Side-chain replacements in a nanobody against a YdhG-like protein

The target is a YdhG-like domain-containing protein from Alphaproteobacteria.

Target sequence: MTLDGIPGPVRAVIDGYPPQAREGVLALRGLILEVAGRLPEVGPLDETLKWGQPAYLPRRPRTGSTLRVGLHKGAQFALFAHCQTSIISDYAQAFPAWDRLDGNRAVLFDTPGQVEPERLSHLVRHALTYHL

Starting nanobody, numbered sequentially along the chain: QVQLVESGGGLVQPGGSLRLSCAASGFNIDDVNVAWFRQAPGKEREGVSWLNADSDIPTYVDSVKDRFTISRHNANNTVYLQMNMLKPEDTAIYYCAANLDDDADDGDENIDYWGQGTQVTVSS

Predicted starting complex, target first:
């Protein structure tokens, strides 16, 4: 339970997701933390809820933009970036036609197997270092 | 201008029900994140329920799960909180909350707009 290090409130929300979405969100969470761990300039991420969604903020120091994960109206789950950044659009340009997108705000997934770590790590790194 | 106006509070016996309403003006509630918060006497204000615009799936704190239901009704531009099986510990001022630009990267959970609150008292 605490072995995976998920804060209690965040865990409670993720545990309530449908099984495929829960598995996918945990995979996205794992990727975000793994990428952050490989970036020495990115301090510890704040892991909290923003409007009921798990959120990952590189606030100390503030090197980048918040990533969120959770459910989506048009998919099973999603990885969210701030829609006013270039994060999603740059990702789409670098990896055209690989993923289904929701404008400049999200990459959409229907199954956990669609979470491809090599490609998505580029998006995550861009977000976590957006202000550098 | 943007306003949130709560109504529906009152005095109720344990086990009873109330429905809170939050009438919004100045924006379309379908497009924003909305939530209910409460503040009990001598306590900090706490979130109770959220309705996220991305998922349209509600979330709740554990203490109200299966008893409270958040919903929105777009035709009336109104958010509701149905509260069932009320307990004395649910006694609080209940506030409606909204963010008009939830995509803003502010790093903290900032609430753009609050209602003035409506009192719910659960006592025998």

Every structure and binding outcome here is a computed prediction, with no experimental measurement behind it.

When D54R is introduced into the starting design, our first baseline, predicted binding weakens. D54, in CDR2, forms a salt bridge with target R105, rests against target F80 and shares a backbone hydrogen bond with target K73. The variant has no reliable pose, but a positive charge beside target R105 probably turns attraction into repulsion. The baseline stays.

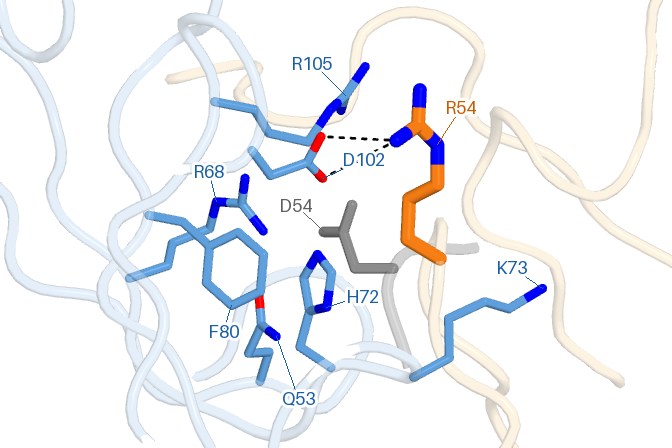
D54R, with the old side chain gray, the new one orange and target residues, including K73, F80 and R105, blue. The close-ups each come from a single predicted structure, whose polar contacts are dashed; some don't hold up in repeat predictions, and the text doesn't count them.

The D105Y variant is predicted to be affinity-reducing. In CDR3, D105 hydrogen-bonds to target S65 and lies against target H82. The tyrosine version cannot be placed with confidence; a bulky ring may fit poorly where a small acid sat. D105 is kept.

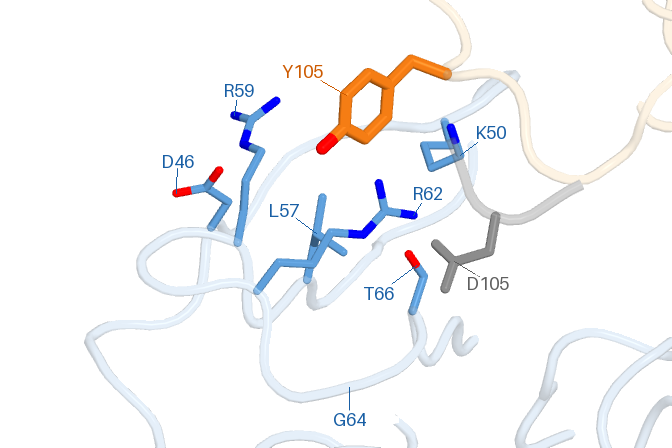
D105Y laid onto the earlier design's pose, with target K50, R59 and R62 among the residues drawn.

In silico, the V34M variant's affinity improves over the baseline. This CDR1 position only grazes target W51, before and after. Elsewhere, binder D54 gains a hydrogen bond to target Q53, while binder I57 leaves target L71 and binder A104 loses its backbone bond to target H82. These shifts do not clearly explain the gain, though methionine may influence how the loops sit. M34 joins the baseline.

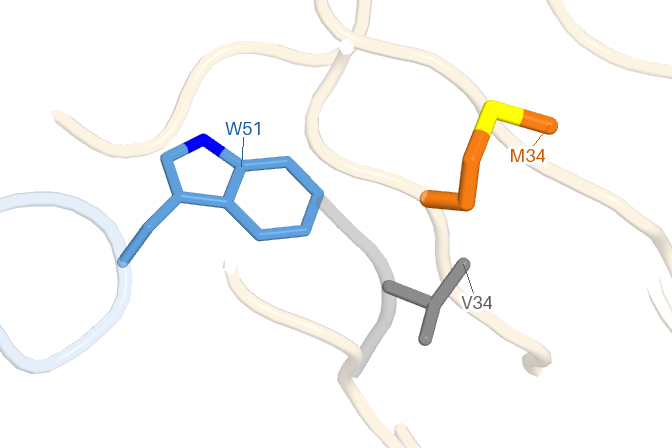
V34M, shown with target W51.

What A104D does to predicted binding is essentially nothing. In the baseline, A104 of CDR3 touches target T66 and hydrogen-bonds to it through the backbone, whereas the aspartate only brushes target H82. Neighbouring binder D105 takes over a backbone bond to target T66 and bonds to target H131, so the loop seems to trade contacts evenly. The baseline is unchanged.

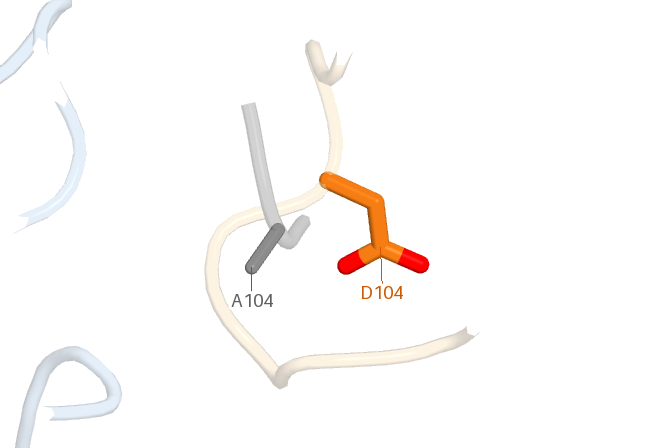
A104D, with the old binder laid onto the new pose and no target residue near enough to draw.

With N52Q in the baseline, modelled binding is greatly weakened. N52, in CDR2, hydrogen-bonds to the backbone of target W51 and sits against target Q53. Glutamine offers the same amide on a longer stalk, yet yields no dependable pose. A bond to backbone demands precise geometry, so the extra carbon probably overshoots. N52 stays.

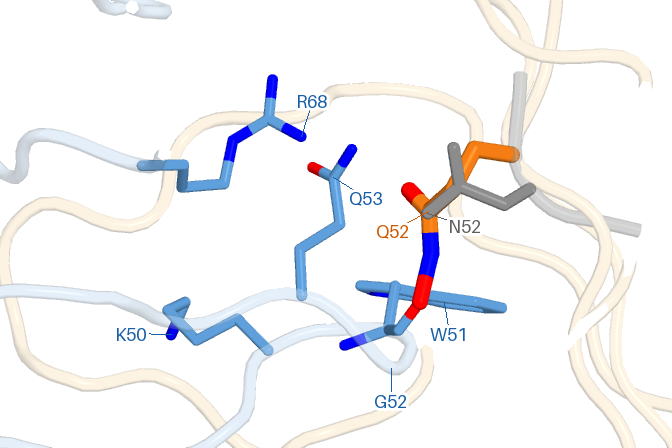
N52Q, shown with target W51, G52, Q53 and their neighbours.

Prediction classes D105F as strongly affinity-reducing. In the current baseline, D105 forms a salt bridge with target R62, which phenylalanine cannot do, and the variant finds no convincing pose. Taken with the tyrosine result, this suggests that the position prefers a small acid to an aromatic ring. The replacement is dropped.

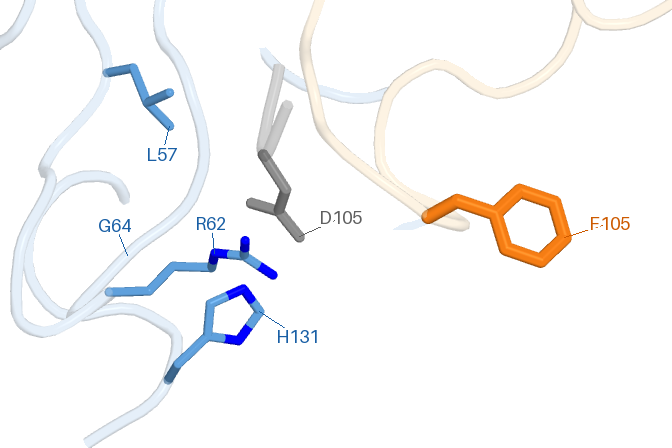
D105F laid onto the earlier design's pose, with target L57, R62, G64 and H131.

The computed affinity of the variant combining S55L and D108S falls far below the baseline. S55, in CDR2, nestles against target L71, while D108, in CDR3, makes only a glancing contact with target K50. The variant's pose is uncertain. Leucine may crowd target L71, but the paired replacements cannot be judged separately, and neither is kept.

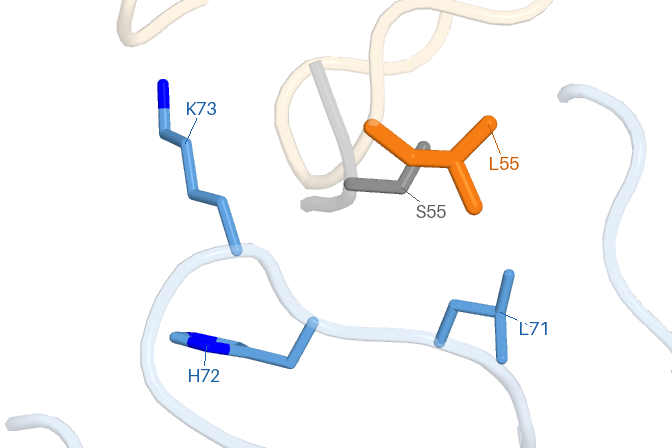
S55L, shown with target L71, H72 and K73.

What D108A does to predicted binding is improve it. The aspartate's faint contact with target K50 gives way to no lasting contact at all. Around it, CDR3 rearranges: binder D102 meets target C83 and bonds to its backbone, binder D103 bonds to target T66, and binder D105 loses its salt bridge with target R62. The benefit therefore seems indirect. Since the acid at 108 is dispensable, suspicion in the previous variant leans toward S55L. A108 joins M34 in the baseline.

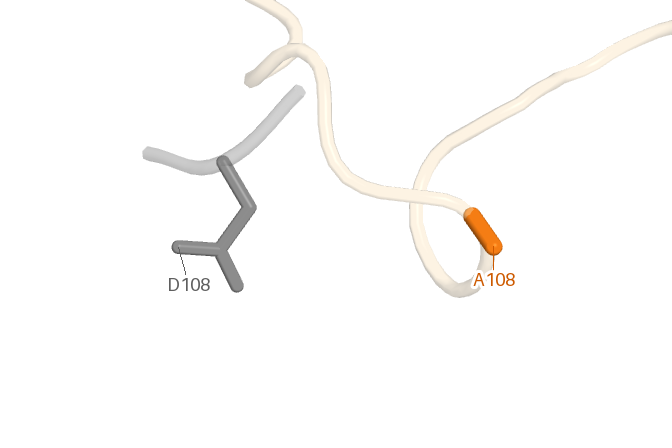
D108A, with the old binder laid onto the new pose and no target residue close enough to draw.

Introducing N99M weakens predicted binding. Both side chains lie against target W51 from the base of CDR3, but binder D106 loses its hydrogen bond to that tryptophan's backbone and binder D102 no longer rests on target C83. Methionine might seem a natural partner for an aromatic ring, yet asparagine may support the loop's shape better. N99 stays.

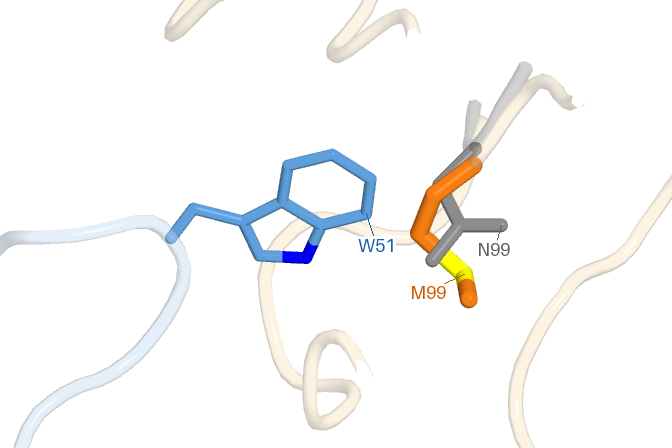
N99M, shown with target W51.

The variant carrying A53K and D54Y is predicted to be affinity-enhancing. In CDR2, A53 had a backbone hydrogen bond to target K73, which the lysine only skims. D54 had salt bridges with target R68 and R105 and a hydrogen bond to target Q53. Tyrosine gives these up but keeps the backbone bond to target K73, lies against target H72, F80 and R105, and hydrogen-bonds to that arginine. A neutral ring plausibly fills this patch without the repulsion suspected for D54R.

Binder T59 also settles onto target V13 and G52, although some CDR3 bonds to target H82 and C83 disappear and binder framework R72 comes near the like-charged target K73. The contacts point toward tyrosine, but neither replacement is tested alone. Both enter the baseline.

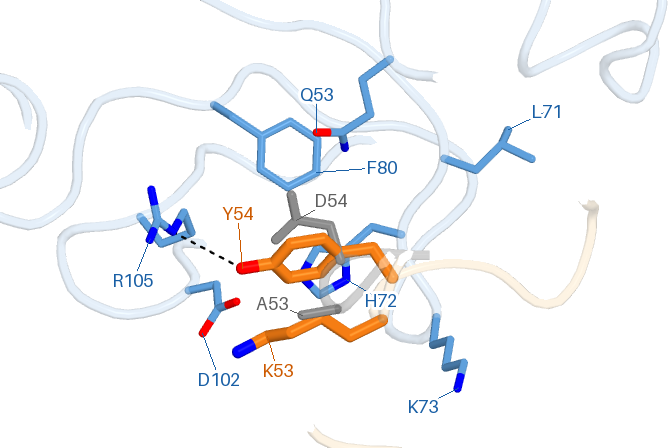
D54Y and A53K, with target H72, K73, F80 and R105 among the residues drawn.

In silico, pairing S55A with T59S lowers affinity sharply. Alanine at 55 still touches target L71, but loses the serine hydroxyl. At 59, also in CDR2, threonine fits against target V13 and G52, whereas serine only brushes target L49 and G52. Binder I57 gains contact with target Y17. Losing threonine's methyl group may loosen a hydrophobic fit, though either replacement could be responsible. Neither is kept.

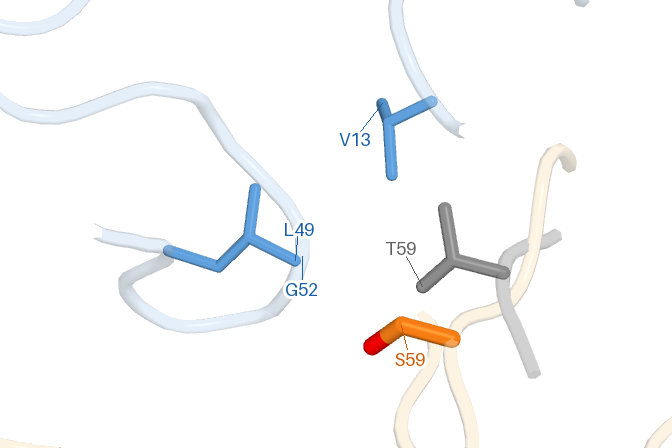
T59S, shown with target V13, L49 and G52.

What N99A and D102S together do to modelled binding is reduce it greatly. Alanine at 99 still contacts target W51. In CDR3, S102 retains the backbone bond to target R68, but the salt bridge with target R105 becomes an ordinary hydrogen bond. Lost charge pairing and poorer loop support may both contribute. The baseline stands.

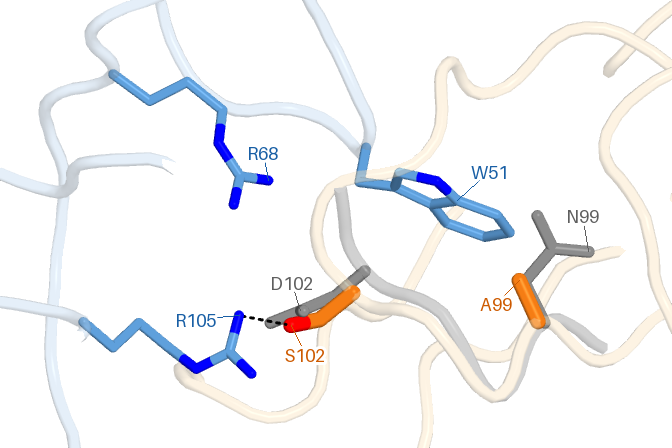
D102S and N99A, shown with target W51, R68 and R105.

When I111M is introduced, predicted binding weakens. Either side chain at this CDR3 position rests against target W51, but binder T59 loses touch with target V13. The local contacts offer little explanation; branched isoleucine may brace the interface better than flexible methionine. I111 remains.

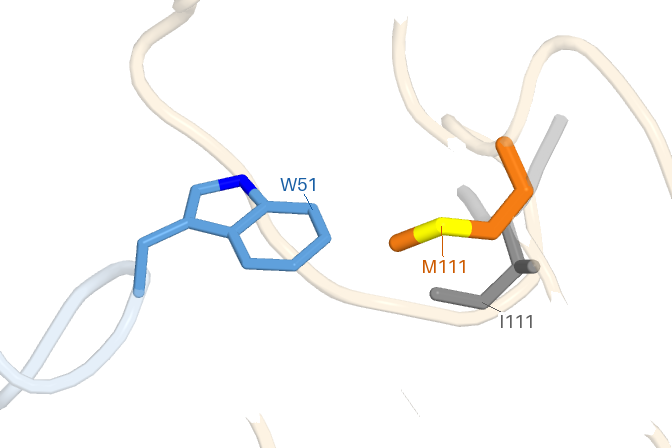
I111M, shown with target W51.

Combining N99A with A104T is predicted to reduce affinity. A99 keeps its contact with target W51. In this baseline, A104 hydrogen-bonds to that tryptophan through its backbone, while threonine only grazes target K50 and W51, and binder D105 no longer lies against K50. The branched side chain may displace the loop, but N99A could share the blame. Both are set aside.

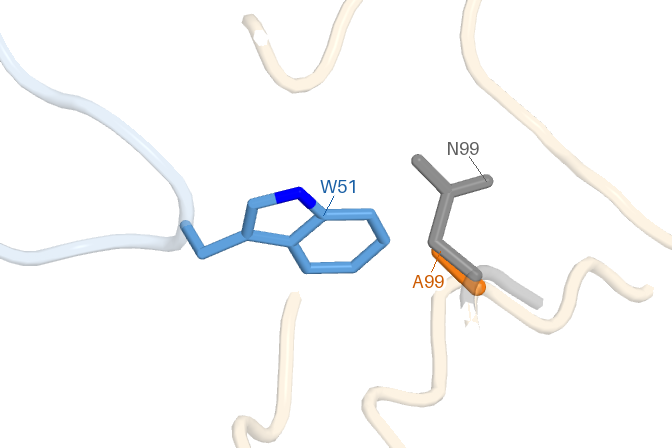
N99A, shown with target W51.

The computed affinity of the variant with D102S alone declines relative to the baseline. The backbone bond to target R68 again survives, and the salt bridge with target R105 again becomes a hydrogen bond. A new contact between binder D103 and target C83 does not compensate. This suggests that the charge matters, and the larger drop seen with N99A added implies that asparagine contributes too. D102 stays.

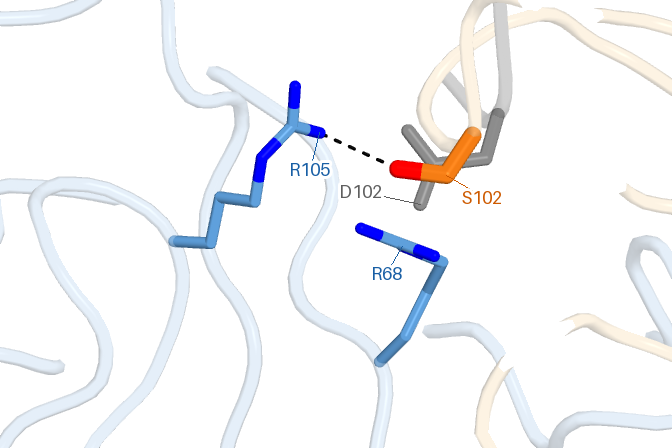
D102S, shown with target R68 and R105.

The best design carries V34M, A53K, D54Y and D108A. It is predicted to bind far better than the start, with a confidently modelled interface.

Final sequence: QVQLVESGGGLVQPGGSLRLSCAASGFNIDDVNMAWFRQAPGKEREGVSWLNKYSDIPTYVDSVKDRFTISRHNANNTVYLQMNMLKPEDTAIYYCAANLDDDADDGAENIDYWGQGTQVTVSS

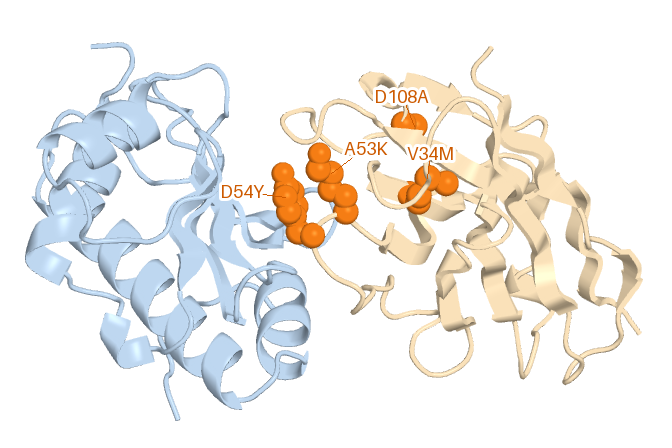
The whole final complex, with the target pale blue, the binder pale orange and side chains that differ from the start as orange spheres.

The predictions favor a binder that surrounds target W51, using N33, A35, W50, N52, N99 and I111, with hydrogen bonds from N52, A104 and D106. Short amides suit binder positions 52 and 99, and isoleucine suits 111. In CDR2, they favor tyrosine at 54, tested alongside K53, against target H72, F80 and R105, with S55 and I57 at target L71 and T59 at target V13. Away from close contact, they favor methionine at 34 and alanine at 108.

They also favor acids opposite the target's basic residues: binder D30 and D56 at K73, D102 at R105, D103 at R68 and R105, and D105 at K50. Of these, only 102 and 105 are tested by replacement. The predictions argue against arginine at binder position 54, aromatic rings at 105, a longer amide at 52, methionine at 99 or 111, and trading the acid at 102 for serine. Changes at 55 and 59 also call for caution, although they are tried only in combination with other replacements.